Biochemist: How does a binder cover an exposed hydrophobic patch while also satisfying the acidic side chains beside it? That is the problem at this site on (R)-specific enoyl-CoA hydratase.

The target sequence is: MTERVEIEQRGRYADELAVGQVYLHRPGRTLTEADNVLFTTLTMNPQALHLDHAYAAAQPFGRPLVNSMLSLSTLVGLAVGQTTQGTLVAQLGLGEIAFPKPVFHGDTLYGRSEVTAIRESSSRPGQRIVTFAMTGENQHGDVVVRAQRTCLMWTAQAHAEAKAKAADAAGTGERA

The starting minibinder, 79 residues long, is: HSSSSSSDEAQRRRMMRILRQAMRNAKRWLRQYRADGQISDAQAERMAATMVRAWRQLAAAAGVSEEEFERLLQEVLSE

Structure prediction before any mutation:
Amino acid sequence: MTERVEIEQRGRYADELAVGQVYLHRPGRTLTEADNVLFTTLTMNPQALHLDHAYAAAQPFGRPLVNSMLSLSTLVGLAVGQTTQGTLVAQLGLGEIAFPKPVFHGDTLYGRSEVTAIRESSSRPGQRIVTFAMTGENQHGDVVVRAQRTCLMWTAQAHAEAKAKAADAAGTGERA
Amino acid sequence: HSSSSSSDEAQRRRMMRILRQAMRNAKRWLRQYRADGQISDAQAERMAATMVRAWRQLAAAAGVSEEEFERLLQEVLSE
């Protein structure tokens, strides 16, 4: 009988990260008009720049723009698999957000994250505060979005201990 | 050939729920902004056409029939 080995897809624990590591997130994501309209309408944004082709044609860029919040959200989403999937306690903040160049329908966004700081949580042993400098580039290499992402992240040992403790609590309190 | 029919149905239902909410949001603020004079009737028509075109594309990709899409749209408009 051959034993099966299960390998869980996850991001990195904080103790697997080091300042200066750069994660190149692949594949990229093509942002379509349908994506843009759906995001913009779901978030209650009535901006003619995103939704009115005649209005946008008369503006400096001459075409509807992809909602910058969609670009930002997509940049974070592209990073999750390699960095924080299953290892995030909480996203603490986004800062230093900029949109240096426009994004148009049909552009493809490629993400990058650099670890710029790791520090201990003073109140939460086994958890660390990790800062990522994130950039999103289009298919031409233009930077179209930047952000600093600050995350509270598990160390491997602390996460294993927390999971074991939760399993014990669930098992000790039950009555059928 | 129905090997993935229950997964396809779940995807279709999820898309229908998402589109219903997007349609309700758009109906609400189009009505508000027109009443406030912030957008013209012509702008509202152009924006609505853009939205419906995009929503129809998403619906079709998720396996929502044209008849189902039109029914959903009319349901929201009549609320």

Structural biologist: Binder helix 1 lies against target L38, L42 and the loop from M44 to P46. Helix 2 covers target V37, T41 and L51 and reaches the acids E33 and D52. All structures and outcomes here are computed, with no assay behind them. Each candidate is compared with the template, the best design so far.

Biochemist: What do R46H and R53N do?

Structural biologist: Predicted affinity decreases. These helix 2 arginines form salt bridges with target D52 and E33, respectively. The candidate has no reliable pose, but shorter, largely neutral replacements probably sacrifice both pairings.

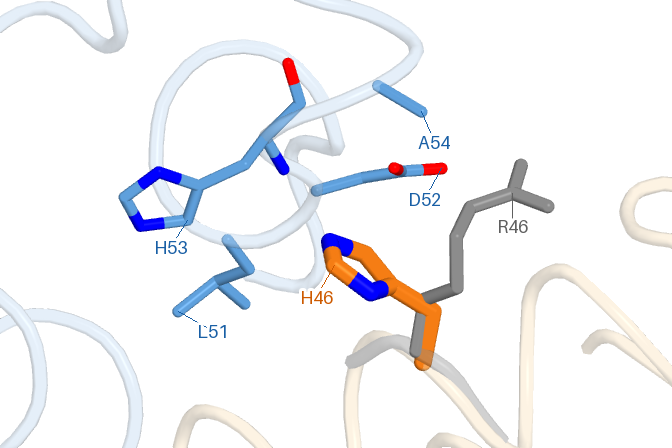
R46H overlaid on the template's pose near target D52 and A54, with the old side chain gray, the new orange and target residues blue. Each close-up shows one of several predicted models, with close polar atoms joined by dashes; the description keeps to bonds found in a majority of the models.

Biochemist: And R14M with Y33Q?

Structural biologist: The calculation disfavors them. Binder Y33 rests on target P46, while binder R14 has no steady partner. The new placement is uncertain, so neither mutation can be singled out.

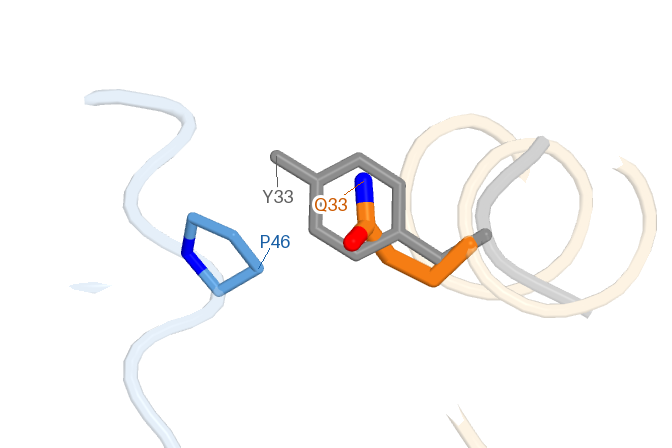
Y33Q overlaid on the template's pose beside target P46.

Biochemist: What about A22V and Y33V?

Structural biologist: The predicted effect is negative. Binder A22 sits against target L42, where branched valine might crowd, and the tyrosine covering target P46 also goes. No dependable pose settles the cause.

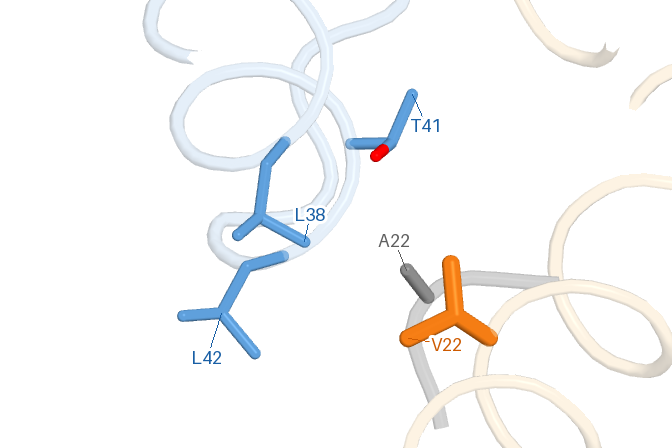
A22V near target L38, T41 and L42.

Biochemist: Suppose helix 1 takes I18K and A22Q?

Structural biologist: Predicted affinity falls. Both original residues touch target L42, and the isoleucine also meets target L38. The geometry is unresolved, but polar groups likely suit these leucines poorly.

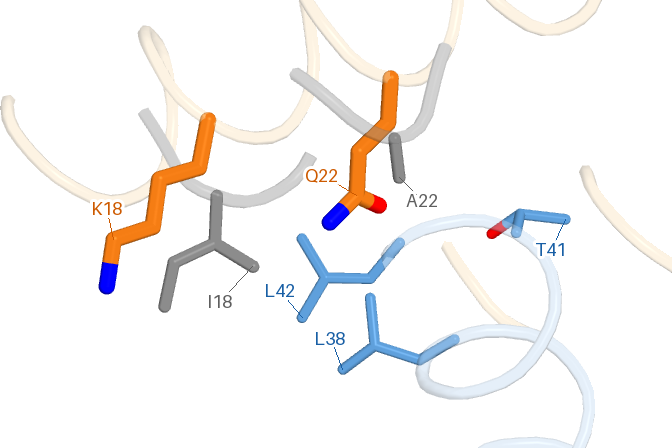
A22Q and I18K near target L38, T41 and L42.

Biochemist: How do I18V, W29M and A54G fare?

Structural biologist: They are favored by the calculation and enter the template. Binder V18 keeps both leucines, M29 keeps the target loop but loses target L51, and G54 only grazes target A34 and V37. Binder M51 now reaches target L51, while binder W55 gains target V37 and a hydrogen bond to T41. Together, the smaller residues may let the helices settle closer.

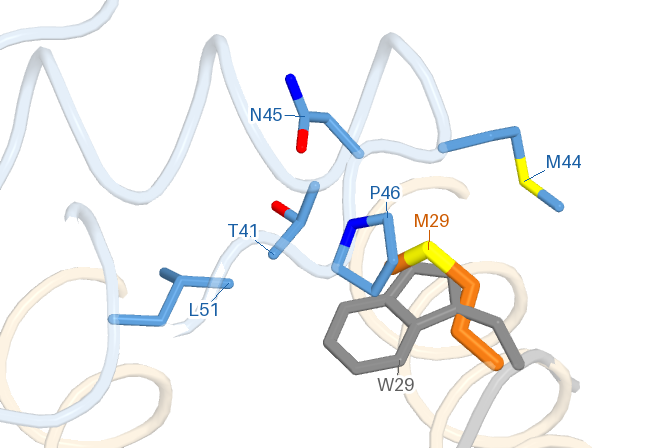
W29M beside target M44, N45, P46 and L51.

Biochemist: What about Y33Q with L58A?

Structural biologist: Predicted affinity increases, and both carry forward. Binder Q33 still meets target P46, while A58 in helix 2 largely withdraws from target A34 and L38. Less bulk may help, though no new contact explains the gain.

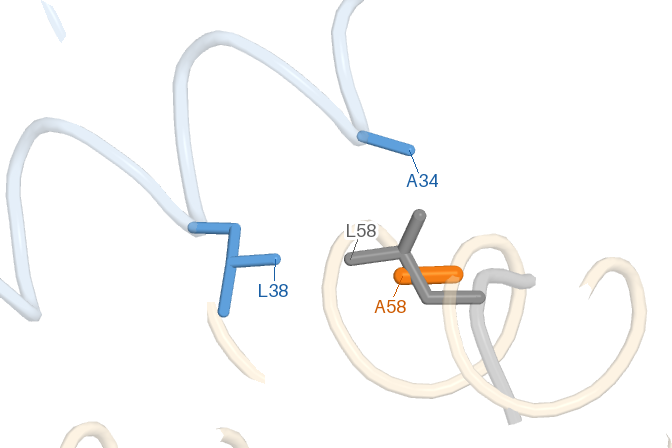
L58A beside target A34 and L38.

Biochemist: And M51I with E75S?

Structural biologist: This pair has a negative predicted effect. Binder I51 retains target V37, T41 and L51, and position 75, in helix 3, has no steady contact either way. Binder A26 gains target T41 while binder W55 loses target V37, an exchange that leaves the cause unclear.

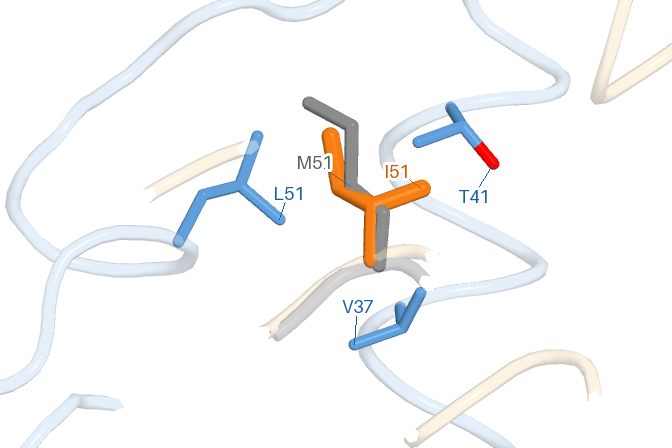
M51I among target V37, T41 and L51.

Biochemist: What happens with G54Y and A58F?

Structural biologist: Predicted affinity decreases sharply. The template's small residues just brush target A34, V37 and L38. Two aromatic rings probably cannot fit against that helix, although the candidate cannot be placed reliably.

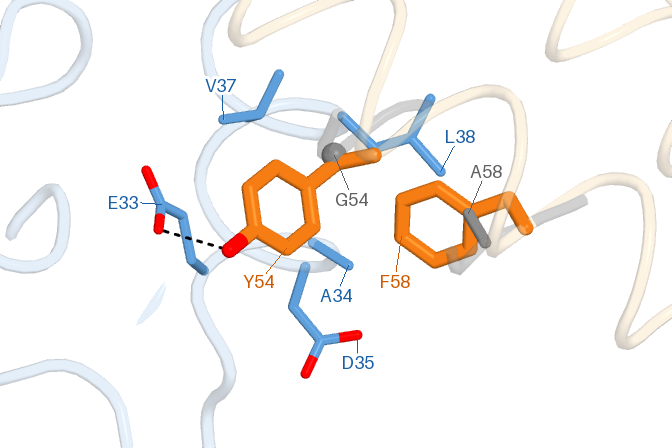
G54Y and A58F near target A34, V37 and L38.

Biochemist: And M29V with R46N?

Structural biologist: The calculation strongly disfavors them. With no trustworthy pose, I can only infer that valine falls short of the target loop and asparagine forfeits the salt bridge to target D52.

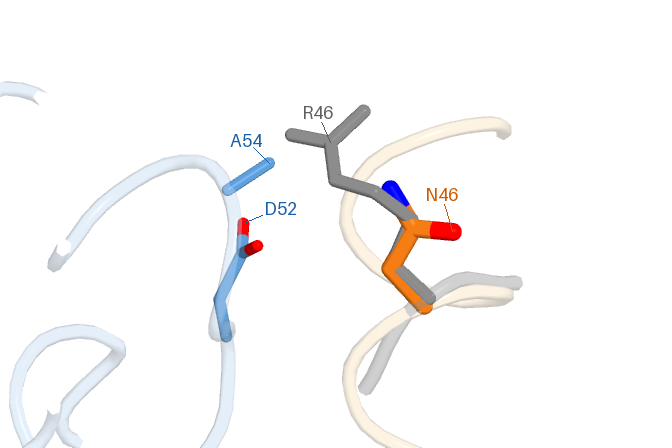
R46N overlaid on the template's pose near target D52 and A54.

Biochemist: How about R28L and M47W?

Structural biologist: The predicted effect is strongly negative. Binder position 28 still skims target M44. Binder W47 keeps target L51 and D52, adding P46, A48 and a hydrogen bond to D52. These extra contacts do not explain the loss.

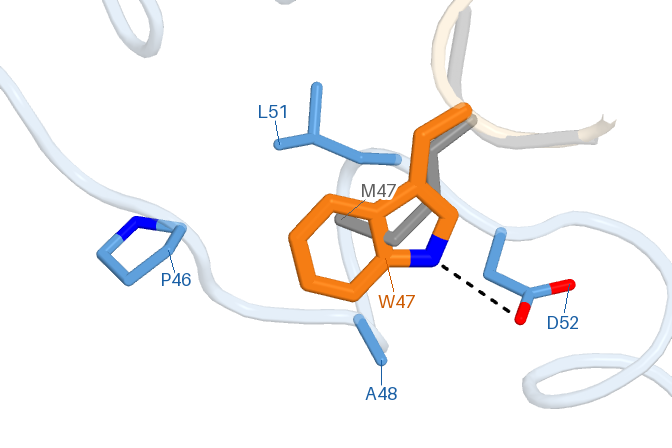
M47W among target P46, A48, L51 and D52.

Biochemist: What follows from N25R, Q43S and M47Q?

Structural biologist: A large decrease in predicted affinity. Binder N25 hydrogen-bonds to the backbone of target T41 and L42, binder M47 covers target L51 and D52, and binder Q43 makes only glancing contact. The new pose is uncertain, but arginine may be too long for those backbone bonds, and glutamine too polar for the leucine.

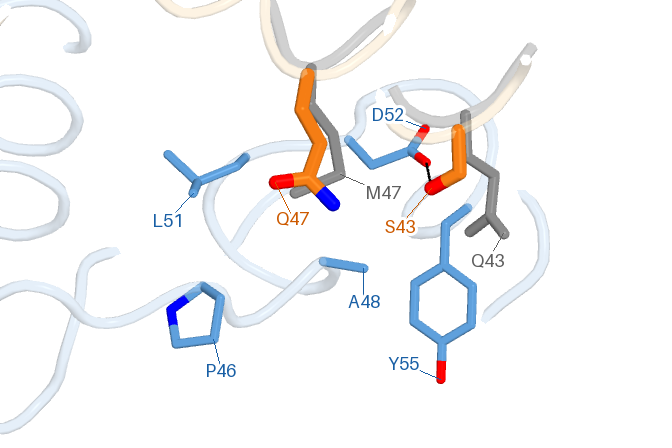
M47Q and Q43S near target L51, D52 and Y55.

Biochemist: And S6A with W55L?

Structural biologist: They are disfavored by the calculation. Binder position 6 has no steady partner. Binder L55 touches target V37 and L38 but cannot replace tryptophan's hydrogen bond to target T41, a plausible cost. Binder M51 loses that threonine too, although N25 and M29 gain it.

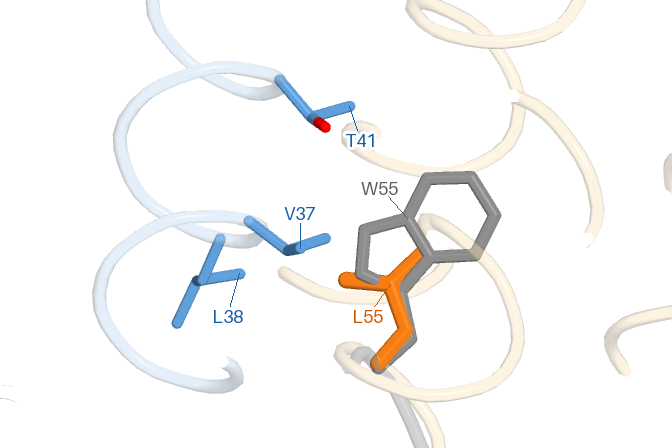
W55L beside target V37, L38 and T41.

Biochemist: What about R28M, Q38E, W55H and Q57E?

Structural biologist: The predicted effect is positive, and all four join the template. Binder H55 preserves the hydrogen bond to target T41 and trades target V37 for L38. Binder M28 engages target M44 more fully, and binder A26 and M29 gain target T41. These changes may outweigh placing binder E57 near the like charge of target E33. E38, in a binder loop, makes no steady contact.

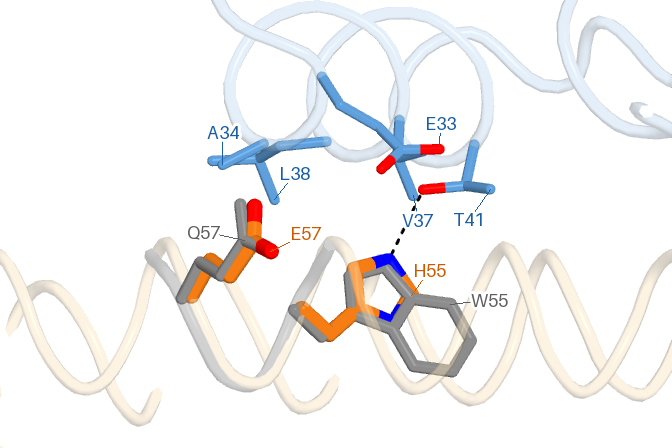
W55H and Q57E near target E33, L38 and T41.

Biochemist: And L19A, M28Q, Q43M and R53H?

Structural biologist: Predicted affinity drops steeply. In the template, Q43 hydrogen-bonds to target D52, and R53 pairs with target E33 and hydrogen-bonds to target H53. Those links probably suffer, as may hydrophobic contact with target M44 and L38, but no reliable pose shows it.

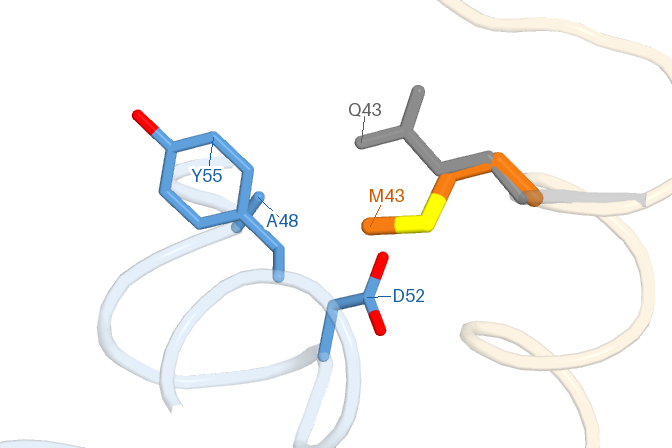
Q43M overlaid on the template's pose near target A48, D52 and Y55.

Biochemist: What do D36S and M51I give?

Structural biologist: An increase in predicted affinity, so both are kept. Binder I51 adds target V37 to the T41 and L51 contacts, although binder T50 loses its backbone hydrogen bond to target L51. Binder position 36 has no steady contact. M51I thus appears in both a favored and a disfavored candidate, suggesting that the template or the accompanying mutation matters.

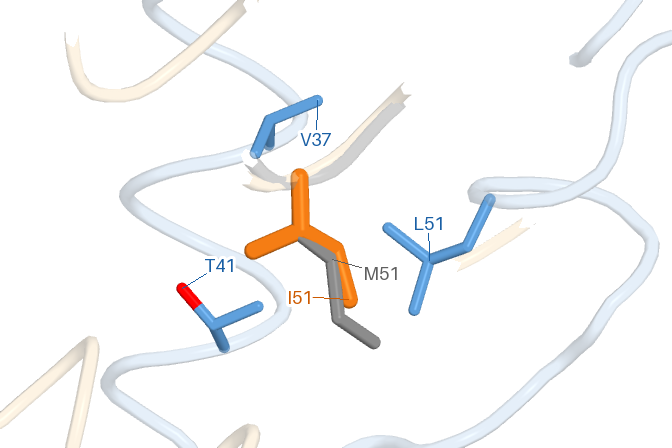
M51I beside target V37, T41 and L51.

Biochemist: How about N25Q, R46V, I51P and E57Q?

Structural biologist: The calculation heavily disfavors this candidate, and its placement is unresolved. Proline may distort helix 2, valine cannot form a salt bridge with target D52, and binder Q25 may misalign the backbone hydrogen bonds. Binder E57 only grazes target A34 beforehand.

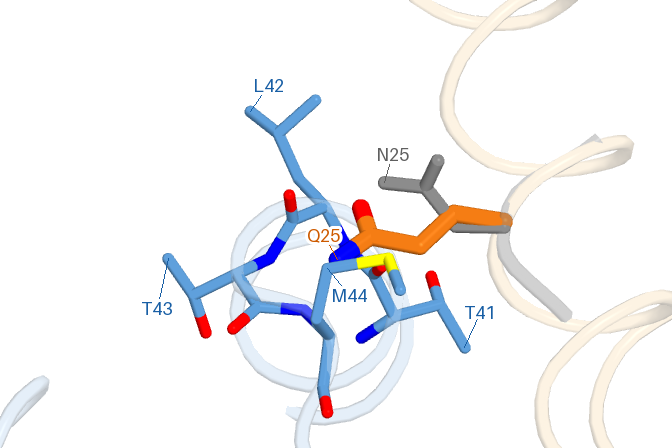
N25Q overlaid on the template's pose near target T41, L42 and M44.

Biochemist: And V18L, Q33L, Q43Y and I51F?

Structural biologist: They have a large negative predicted effect. Binder L18 loosens against target L38 and L42, Y43 touches target A48 and D52 without the hydrogen bond, and F51 loses target V37. Binder position 33 still skims target P46. The added bulk may disturb the fit.

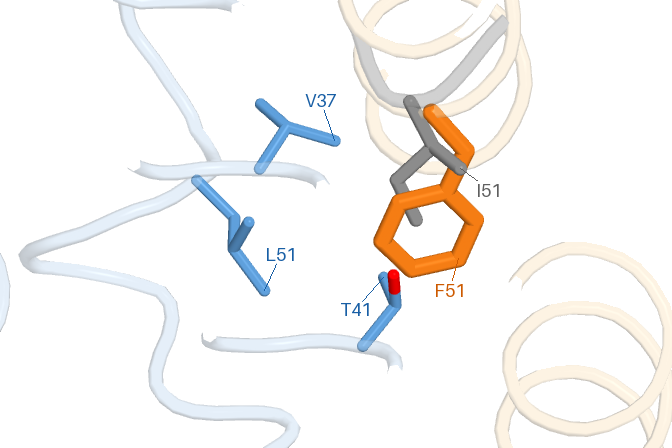
I51F near target V37, T41 and L51.

Biochemist: What about Q11R, V18I and G54A?

Structural biologist: Predicted affinity decreases. Binder A54 gains firmer contact with target V37, but binder I18 loses target L42 and binder M15 loses target L38. Binder position 11 stays without a steady partner. Even added methyl groups may shift the helices.

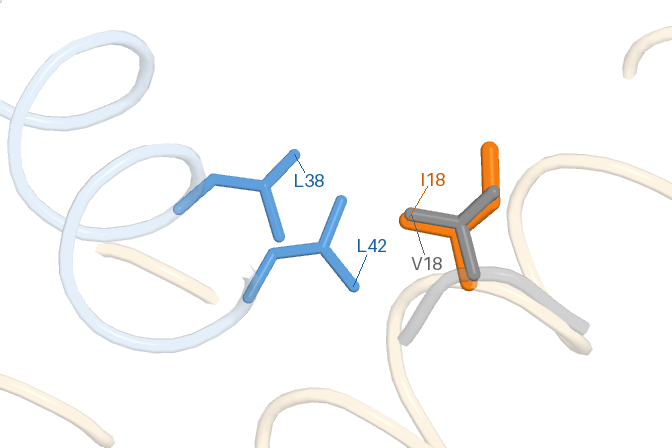
V18I beside target L38 and L42.

Biochemist: Which design comes out best overall?

Structural biologist: The template carrying I18V, R28M, W29M, Y33Q, D36S, Q38E, M51I, A54G, W55H, Q57E and L58A. The calculation favors it greatly over the start and models its interface confidently.

Its sequence is: HSSSSSSDEAQRRRMMRVLRQAMRNAKMMLRQQRASGEISDAQAERMAATIVRGHREAAAAAGVSEEEFERLLQEVLSE

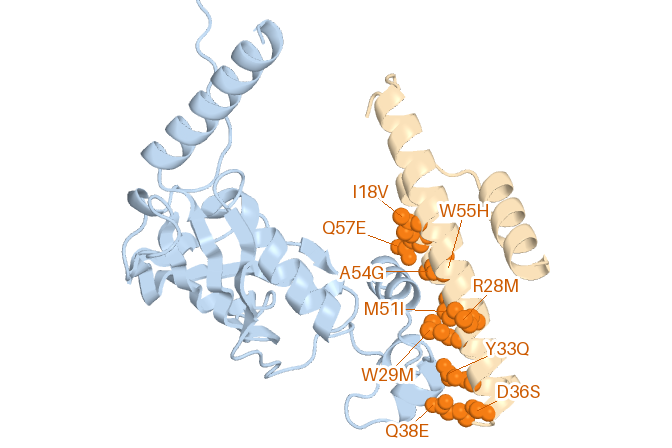
The final complex, with the target pale blue, the binder pale orange and side chains that differ from the start as orange spheres.

Biochemist: So what does this target want from a binder?

Structural biologist: The mutations come in groups, so individual preferences are inferences. The predictions favor modest hydrophobic side chains: binder V18 and A22 against target L42, M28 and M29 along the target loop, and M47 and I51 around target L51. They also favor well-placed polar partners: binder N25 for the target backbone, a hydrogen-bonding ring such as H55 for target T41, Q43 and R46 for target D52, and R53 for target E33.

On the binder, they favor keeping positions 54 and 58 small, and avoiding polar residues at 18 and 22, aromatic rings at 47 and 51, proline within helix 2, and loss of either salt-bridging arginine.